The target is a bacterial thioredoxin, a small protein best known for reducing disulfide bonds in other proteins.

Target sequence: MVQLTRENFDEEVTEAVGRVLVDFWGPGCGPCRVMESVLEAVAARHPEVKVAQLDVAEHPDIAWAFRIVSVPTLLLFRDGVPVGEIVGAVPASRVEKLLAAA

The starting binder is a helical minibinder.

Starting binder sequence: DEEEEEERLQAIYMRLVDVYNTYADRVYASESDDEIEEALDQMQEEMEEILEEAENPEQRKKAKELVNFLVRLFKKLAQAAAAELQ

Structure prediction before any mutation:
């Protein structure tokens, strides 16, 4: 999965065509590891969807620009615009529903 | 001293993001392209004022990099909002 920074955010998310799932996570977060495993499974089933991660401890400014107040939080972008959000660790079926609605 | 400098830089970053979030909310309420352009101009003016508070040229450069990032985010948001207005 792609690790996001200020330097690659435009290429990977803002200017990307199609759907991008961004996993906002932080170190020392058990539920974040659960979500990472869920997203690996979802990515395997949806190769057309880019899956990326952002460490909120390293990039608190980016996290706050998207109003991320807790981890894990999953944002779905479509053509560079946020179109959906899941707060907290959830099963893959909830992520699949988010993808279907976009 | 270095720890204090880093704390001041982080405070500048968070103020810049707070300004961004304030003006991003106005894009959702905008009814015309003129209102969106005015919001962008006002956002950039407020961000420039915050940049002037940077302690030294290195911190100002780092803060400017965040301003440039936030302006790009705002423009993407504005493009999406303008498409819905026609």

The binder sits on a surface built mostly from target helices. At its center is a greasy patch of Phe9, Ile62, Trp64, Ala65 and Phe66, with charge around it: Asp10, Glu15 and Asp61 are acidic, Arg6 and Arg67 basic. Thr14, Asp79, Gly80 and Val81 complete one edge. The binder's first and third helices make the contacts. On the first, Met14 and Val17 lie against target Trp64, Asp18 hydrogen-bonds to Trp64, Asn21 bonds to Trp64 and Arg67, and Asp25 forms a salt bridge with Arg67. On the third, Leu66, Phe69 and Leu73 cover Arg6, Phe9 and Phe66, while Arg72 pairs with Asp10 and Lys76 reaches Thr14 and Asp79.

Structures and outcomes alike are computed, not measured: every effect reported here rests on how a structure prediction model scores the interface. Each variant is built on the current lead, the best design so far, and compared with it.

The first variant carries p.Lys62Met + p.Lys76Tyr + p.Ala80Ser, all on the third helix. Lys62 only grazes target Arg6 and Ala80 only grazes Val81, but Lys76 hydrogen-bonds to the backbone of Thr14 and Asp79 and rests on Thr14 and Gly80. With these replacements in place, the binder is predicted to underperform the current lead by a wide margin. The model finds no placement it trusts, so the new contacts cannot be read. Losing the lysine's charge and hydrogen bonds may contribute. The starting design remains the lead.

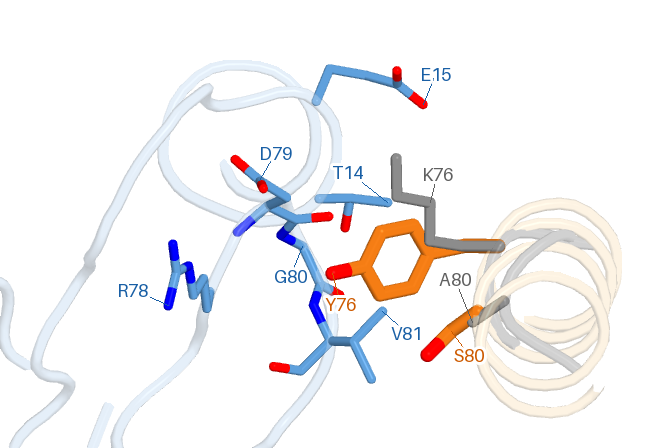
Close-up of p.Lys76Tyr and p.Ala80Ser laid onto the earlier design's pose, with old side chains gray, new ones orange, and target residues, including Thr14, Asp79 and Val81, blue. Here and below, any dashes link polar atoms that lie close in one sampled model; the text goes by what most predictions agree on, which may be fewer bonds.

A change is made to the binder: p.Asp18Trp + p.Leu73Ser. Asp18 hydrogen-bonds to target Trp64, and Leu73 lies against Phe9 and Phe66. The predicted outcome for binding is a large decline, and the lead is unchanged. Again no reliable arrangement emerges. Serine is small and polar, so it probably covers the two target phenylalanines poorly, though the tryptophan's share in the loss cannot be separated.

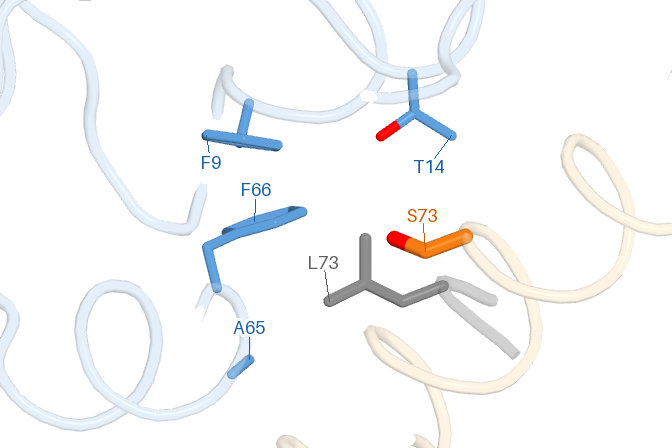
Close-up of p.Leu73Ser beside target Phe9, Thr14, Ala65 and Phe66.

The next variant combines p.Arg72Gln + p.Lys76Glu. Arg72 lies along target Asp10 and forms a salt bridge with it; Lys76 makes the Thr14 and Asp79 backbone bonds already described. For this variant, the predicted binding affinity declines sharply, and the lead stands. The interface is not resolved with any confidence. Both replacements remove positive charge near acidic Asp10, Glu15 and Asp79, which plausibly hurts.

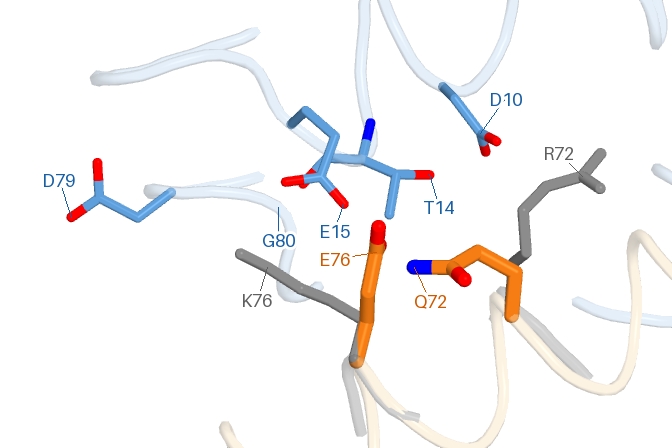
Close-up of p.Arg72Gln and p.Lys76Glu laid onto the earlier design's pose, near target Asp10, Thr14, Glu15, Asp79 and Gly80.

Consider p.Leu66Ala + p.Phe69Leu. Leu66 covers target Arg6 and Asp61, while Phe69 lies against Arg6, Phe9 and Ile62. Relative to the current lead, the predicted affinity of this binder for the target is much lowered, so neither replacement is kept. The model gives no dependable docking. Both new side chains are smaller, and lost apolar surface is a likely factor.

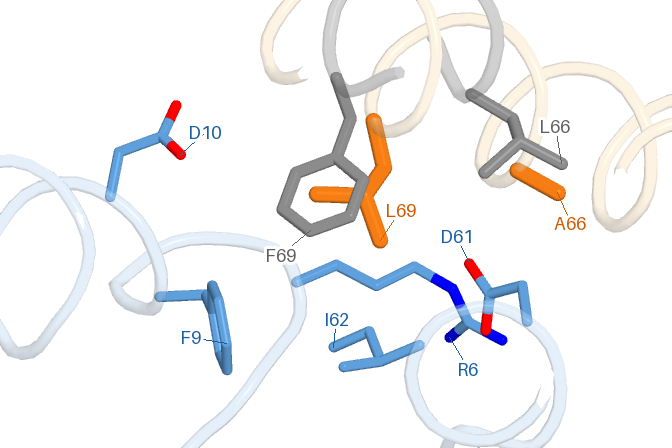
Close-up of p.Leu66Ala and p.Phe69Leu near target Arg6, Phe9, Asp10, Asp61 and Ile62.

Now p.Tyr13Asp + p.Tyr20His, both on the first helix. Tyr13 just brushes target Arg6, and Tyr20 rests on Ala65. With the pair in place, the binder is predicted to underperform the current lead, which stays as it was. Here the contacts are visible: Asp13 sits near target Asp61, His20 has only a marginal touch on Ala65, Asn21 loses its hydrogen bond to the Arg67 side chain, and Leu73 moves off Phe9. Repulsion between the two aspartates is a reasonable suspect.

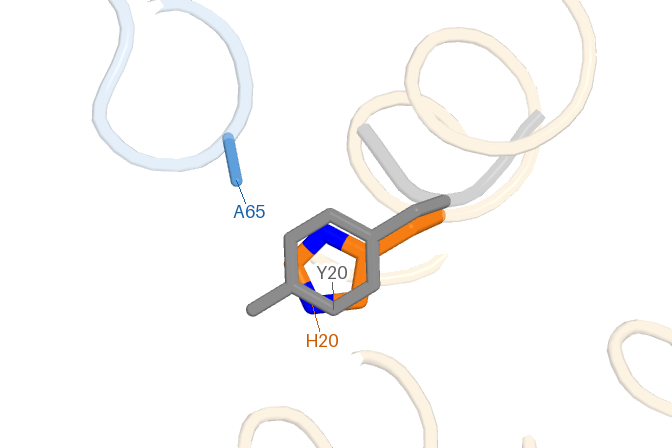
Close-up of p.Tyr20His beside target Ala65.

A change is made to the binder: p.Glu65Asp + p.Leu73Asn. Glu65 is at the fringe, close to target Arg6, and Leu73 covers Phe9 and Phe66. The predicted outcome for binding is a large decline; the lead holds. No trustworthy pose is available. Asparagine, like serine at this position, swaps an apolar side chain for a polar one against a greasy surface, which may explain part of the loss.

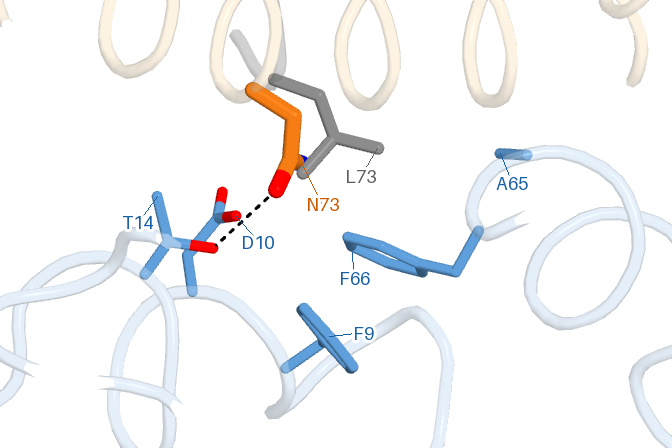
Close-up of p.Leu73Asn near target Phe9, Asp10, Thr14, Ala65 and Phe66.

The next variant joins p.Glu65Arg + p.Leu73Val + p.Ala80Val. The old residues at 65 and 80 make only slight contact, with target Arg6 and Val81 respectively; Leu73 is the one seated on Phe9 and Phe66. For this variant, the predicted binding affinity declines steeply, and nothing is carried forward. The docking is too uncertain to interpret. Valine stays apolar but is smaller than leucine, and Arg65 brings positive charge toward Arg6; either could matter.

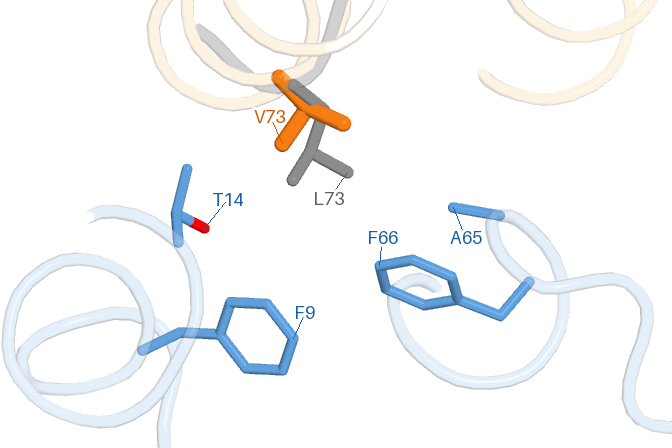
Close-up of p.Leu73Val laid onto the earlier design's pose, near target Phe9, Thr14, Ala65 and Phe66.

Consider p.Asp18Phe + p.Leu66Asp. Asp18 supplies the hydrogen bond to target Trp64, and Leu66 lies over Arg6 and Asp61. Relative to the current lead, the predicted affinity of this binder for the target is lowered, and the lead is retained. Asp66 gains a salt bridge with Arg6 but also sits near like-charged Asp61, while Phe18 finds no lasting partner. Tyr13 picks up contacts with Asp61, yet Val17 leaves Asp61, Tyr20 leaves Ala65 and Asn21 drops its bond to the Trp64 backbone. The new salt bridge probably does not repay these losses.

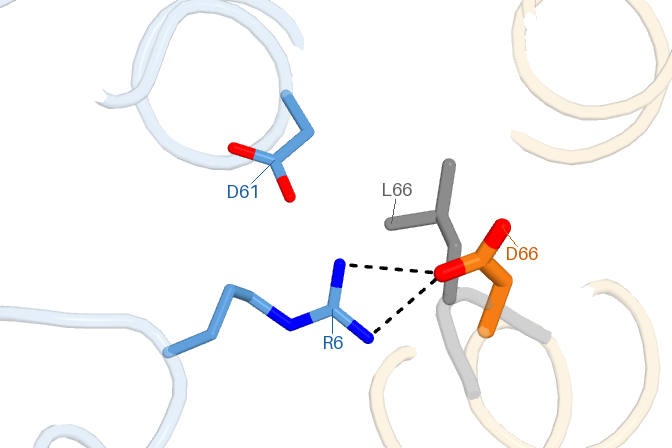
Close-up of p.Leu66Asp between target Arg6 and Asp61.

Next come p.Lys62Arg + p.Leu70Ala. Both old residues are peripheral: Lys62 skims target Arg6 and Leu70 skims Ala65. With both replacements in place, the binder is predicted to fall far short of the current lead, which is unchanged. The model cannot place this binder securely, and such slight starting contacts do not explain so large a drop.

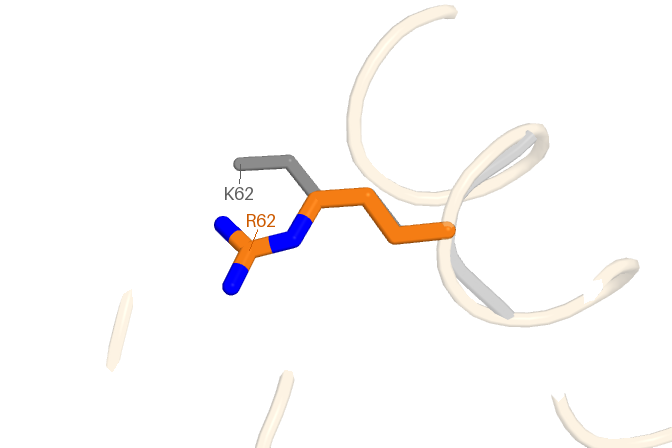
Close-up of p.Lys62Arg laid onto the earlier design's pose, with no target residue close enough to be drawn.

A change is made to the binder: p.Met14Leu + p.Leu73Lys + p.Ala80Met. Met14 lies on target Trp64, Leu73 on Phe9 and Phe66, and Ala80 lightly meets Val81. The predicted outcome for binding is a large decline, leaving the lead in place. The pose is unreliable. Placing a charged lysine where leucine met two phenylalanines is a plausible cause, but Leu14 and Met80 cannot be cleared.

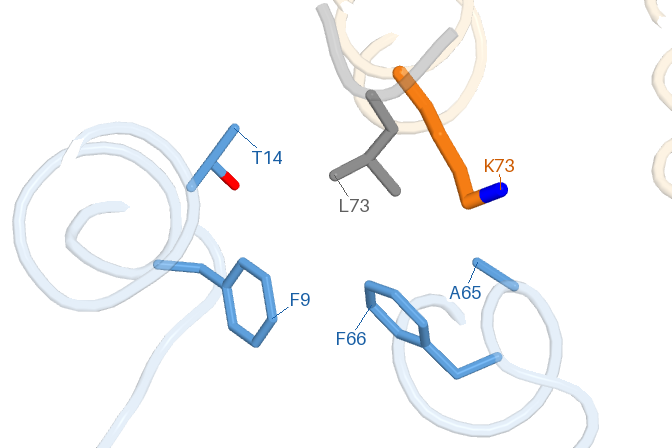
Close-up of p.Leu73Lys near target Phe9, Thr14, Ala65 and Phe66.

The next variant pairs p.Glu65Asn + p.Leu70Asn, at two positions that make only fleeting contact with target Arg6 and Ala65. For this variant, the predicted binding affinity declines greatly, and the lead persists. No settled interface is offered, and the earlier contacts again leave the size of the effect unexplained.

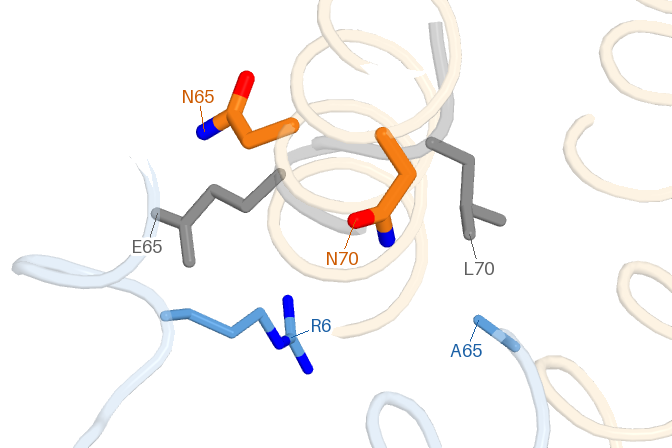
Close-up of p.Glu65Asn and p.Leu70Asn laid onto the earlier design's pose, near target Arg6 and Ala65.

Consider p.Lys62Thr + p.Glu65Gln + p.Leu66Met. Lys62 and Glu65 are marginal neighbors of target Arg6; Leu66 covers Arg6 and Asp61. Relative to the current lead, the predicted affinity of this binder for the target is strongly lowered, and none of the three is adopted. The docking remains unclear. Methionine is itself apolar, so polarity at position 66 cannot account for the result.

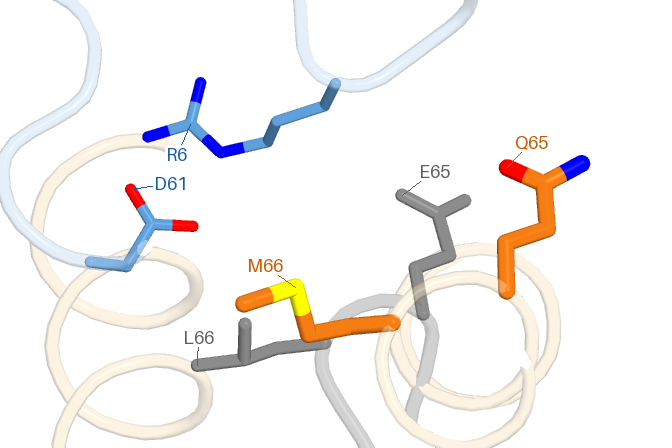
Close-up of p.Glu65Gln and p.Leu66Met near target Arg6 and Asp61.

Now p.Tyr13Asn + p.Leu66Phe. Tyr13 barely reaches target Arg6, and Leu66 rests on Arg6 and Asp61. With both in place, the binder is predicted to outbind the current lead, and it becomes the new one. Asn13 hydrogen-bonds to Asp61 and lies against it, while binder Phe66 keeps its predecessor's two partners. Gln10 now meets Pro60, Met14 meets Asp61 and Phe69 meets Asp10. In exchange, Leu73 leaves Phe9, and Lys76 loses its bond to the Thr14 backbone and its contact with Gly80. A neutral, polar asparagine suits acidic Asp61 and may help, but the two replacements are not tested apart.

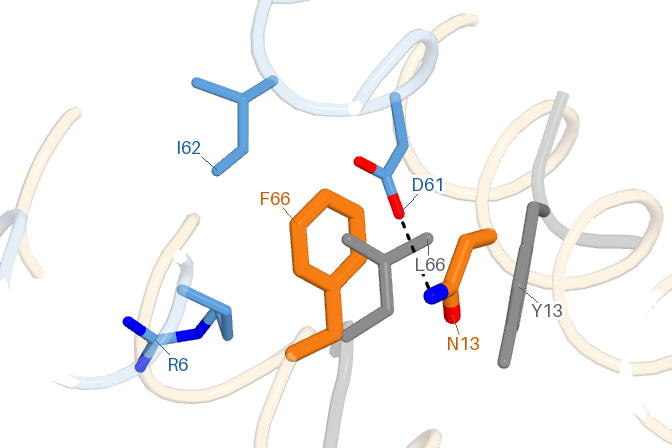
Close-up of p.Tyr13Asn and p.Leu66Phe near target Arg6, Asp61 and Ile62.

A change is made to the binder: p.Phe66Tyr + p.Leu73Val. Binder Phe66 lies on target Arg6 and Asp61, and Leu73 on target Phe66. The predicted outcome for binding is a large decline, so the lead keeps Phe66 and Leu73. Tyr66 holds both partners and adds a hydrogen bond to the Asp61 backbone, Val73 stays on target Phe66, and Lys76 reaches Glu15. However, Gln10 leaves Pro60 and Asn13 loses all its listed contact with Asp61. That loss may contribute, though the contacts do not fully explain so large a fall.

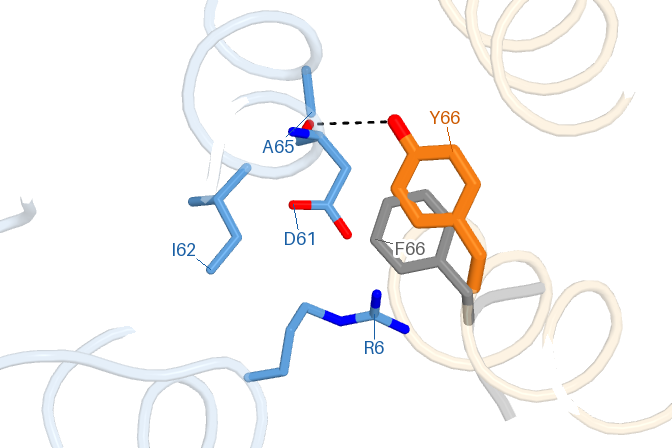
Close-up of p.Phe66Tyr near target Arg6, Asp61, Ile62 and Ala65.

The next variant carries p.Asn21Leu + p.Leu40Tyr + p.Leu77Ile. Asn21 hydrogen-bonds to the Trp64 backbone and to Arg67; Leu40, on the second helix, has no steady target contact, and Leu77 only skims Val81. For this variant, the predicted binding affinity improves, and all three replacements join the lead. Leu21 gives up the hydrogen bonds but spreads over target Trp64, Ala65 and Arg67. Tyr40 and Ile77 make no steady contact, while Phe69 leaves Asp10 and Ala80 leaves Val81. Apolar cover on Trp64 and Ala65 is a likely benefit, although the other two replacements could act within the binder itself.

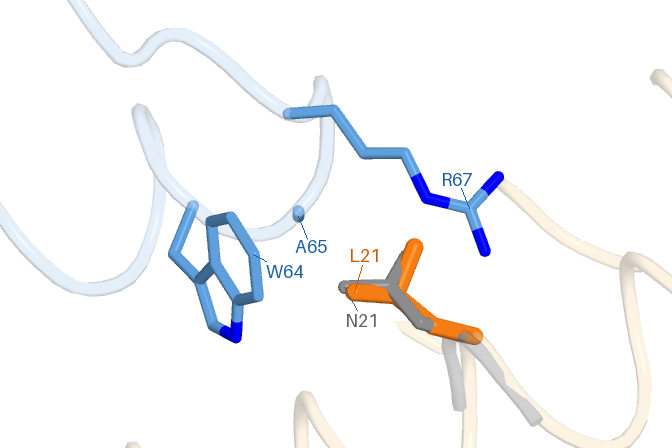
Close-up of p.Asn21Leu near target Trp64, Ala65 and Arg67.

Consider p.Leu21Tyr + p.Glu65Asp + p.Lys76Arg. Leu21 covers Trp64, Ala65 and Arg67, Glu65 hydrogen-bonds to Arg6 through its own backbone, and Lys76 lies on Thr14 and pairs with Glu15. Relative to the current lead, the predicted affinity of this binder for the target is greatly lowered, and the lead is kept. Tyr21 bonds to the Ala65 backbone and touches Arg67 but no longer covers Trp64. Asp65 keeps the backbone bond; Arg76 gains the Thr14 backbone and Gly80 but loses Glu15. Asp18 gains a salt bridge with Arg67, yet Asn13 loses Asp61 altogether. Reduced apolar cover at position 21 may contribute.

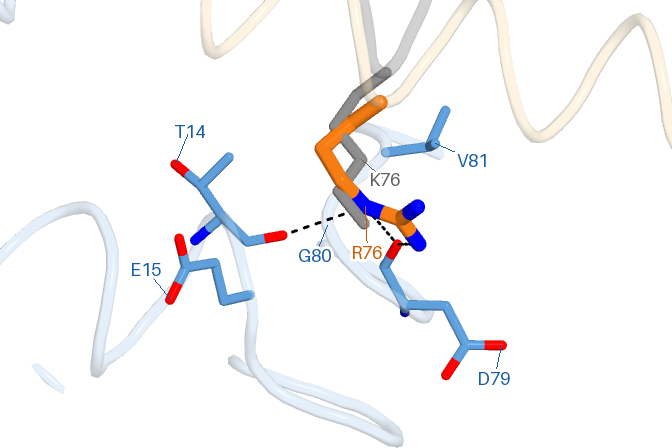
Close-up of p.Lys76Arg near target Thr14, Glu15, Asp79, Gly80 and Val81.

The overall best design is therefore the starting binder with p.Tyr13Asn + p.Asn21Leu + p.Leu40Tyr + p.Leu66Phe + p.Leu77Ile. It is predicted to bind far better than the start.

Final binder sequence: DEEEEEERLQAINMRLVDVYLTYADRVYASESDDEIEEAYDQMQEEMEEILEEAENPEQRKKAKEFVNFLVRLFKKIAQAAAAELQ

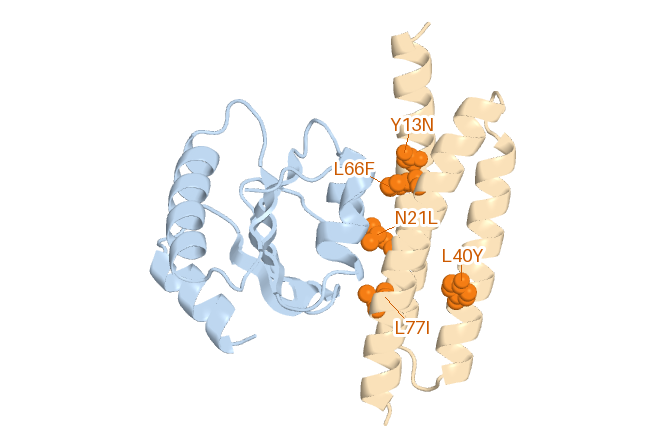
The whole final complex, with the target pale blue, the binder pale orange, and the side chains that differ from the start shown as orange spheres.

What the predictions favor is an apolar core with matched charges around it. On the first helix, Met14, Val17 and Leu21 cover target Trp64 and its neighbors, with Asp18 bonding to Trp64 and Asp25 pairing with Arg67. Position 13 favors a neutral, polar asparagine beside Asp61; an aspartate there, or at position 66, brings like charges together. On the third helix, Phe66 and Phe69 supply broad apolar surface over Arg6, Phe9 and Ile62, and Leu73 lies against target Phe66. Replacing Leu73 with serine, asparagine, lysine or valine always accompanies a large predicted loss, so leucine is the safer choice, though other changes came with it each time. Arg72 and Lys76 suit the acidic Asp10 and Glu15, and removing their positive charge looks risky. Position 65 is best left as glutamate, even though its contact with Arg6 comes from the backbone and its side chain's role is unclear. Added hydrogen bonds are not enough by themselves: the tyrosines at 66 and 21 each gain one, in variants predicted to be far weaker.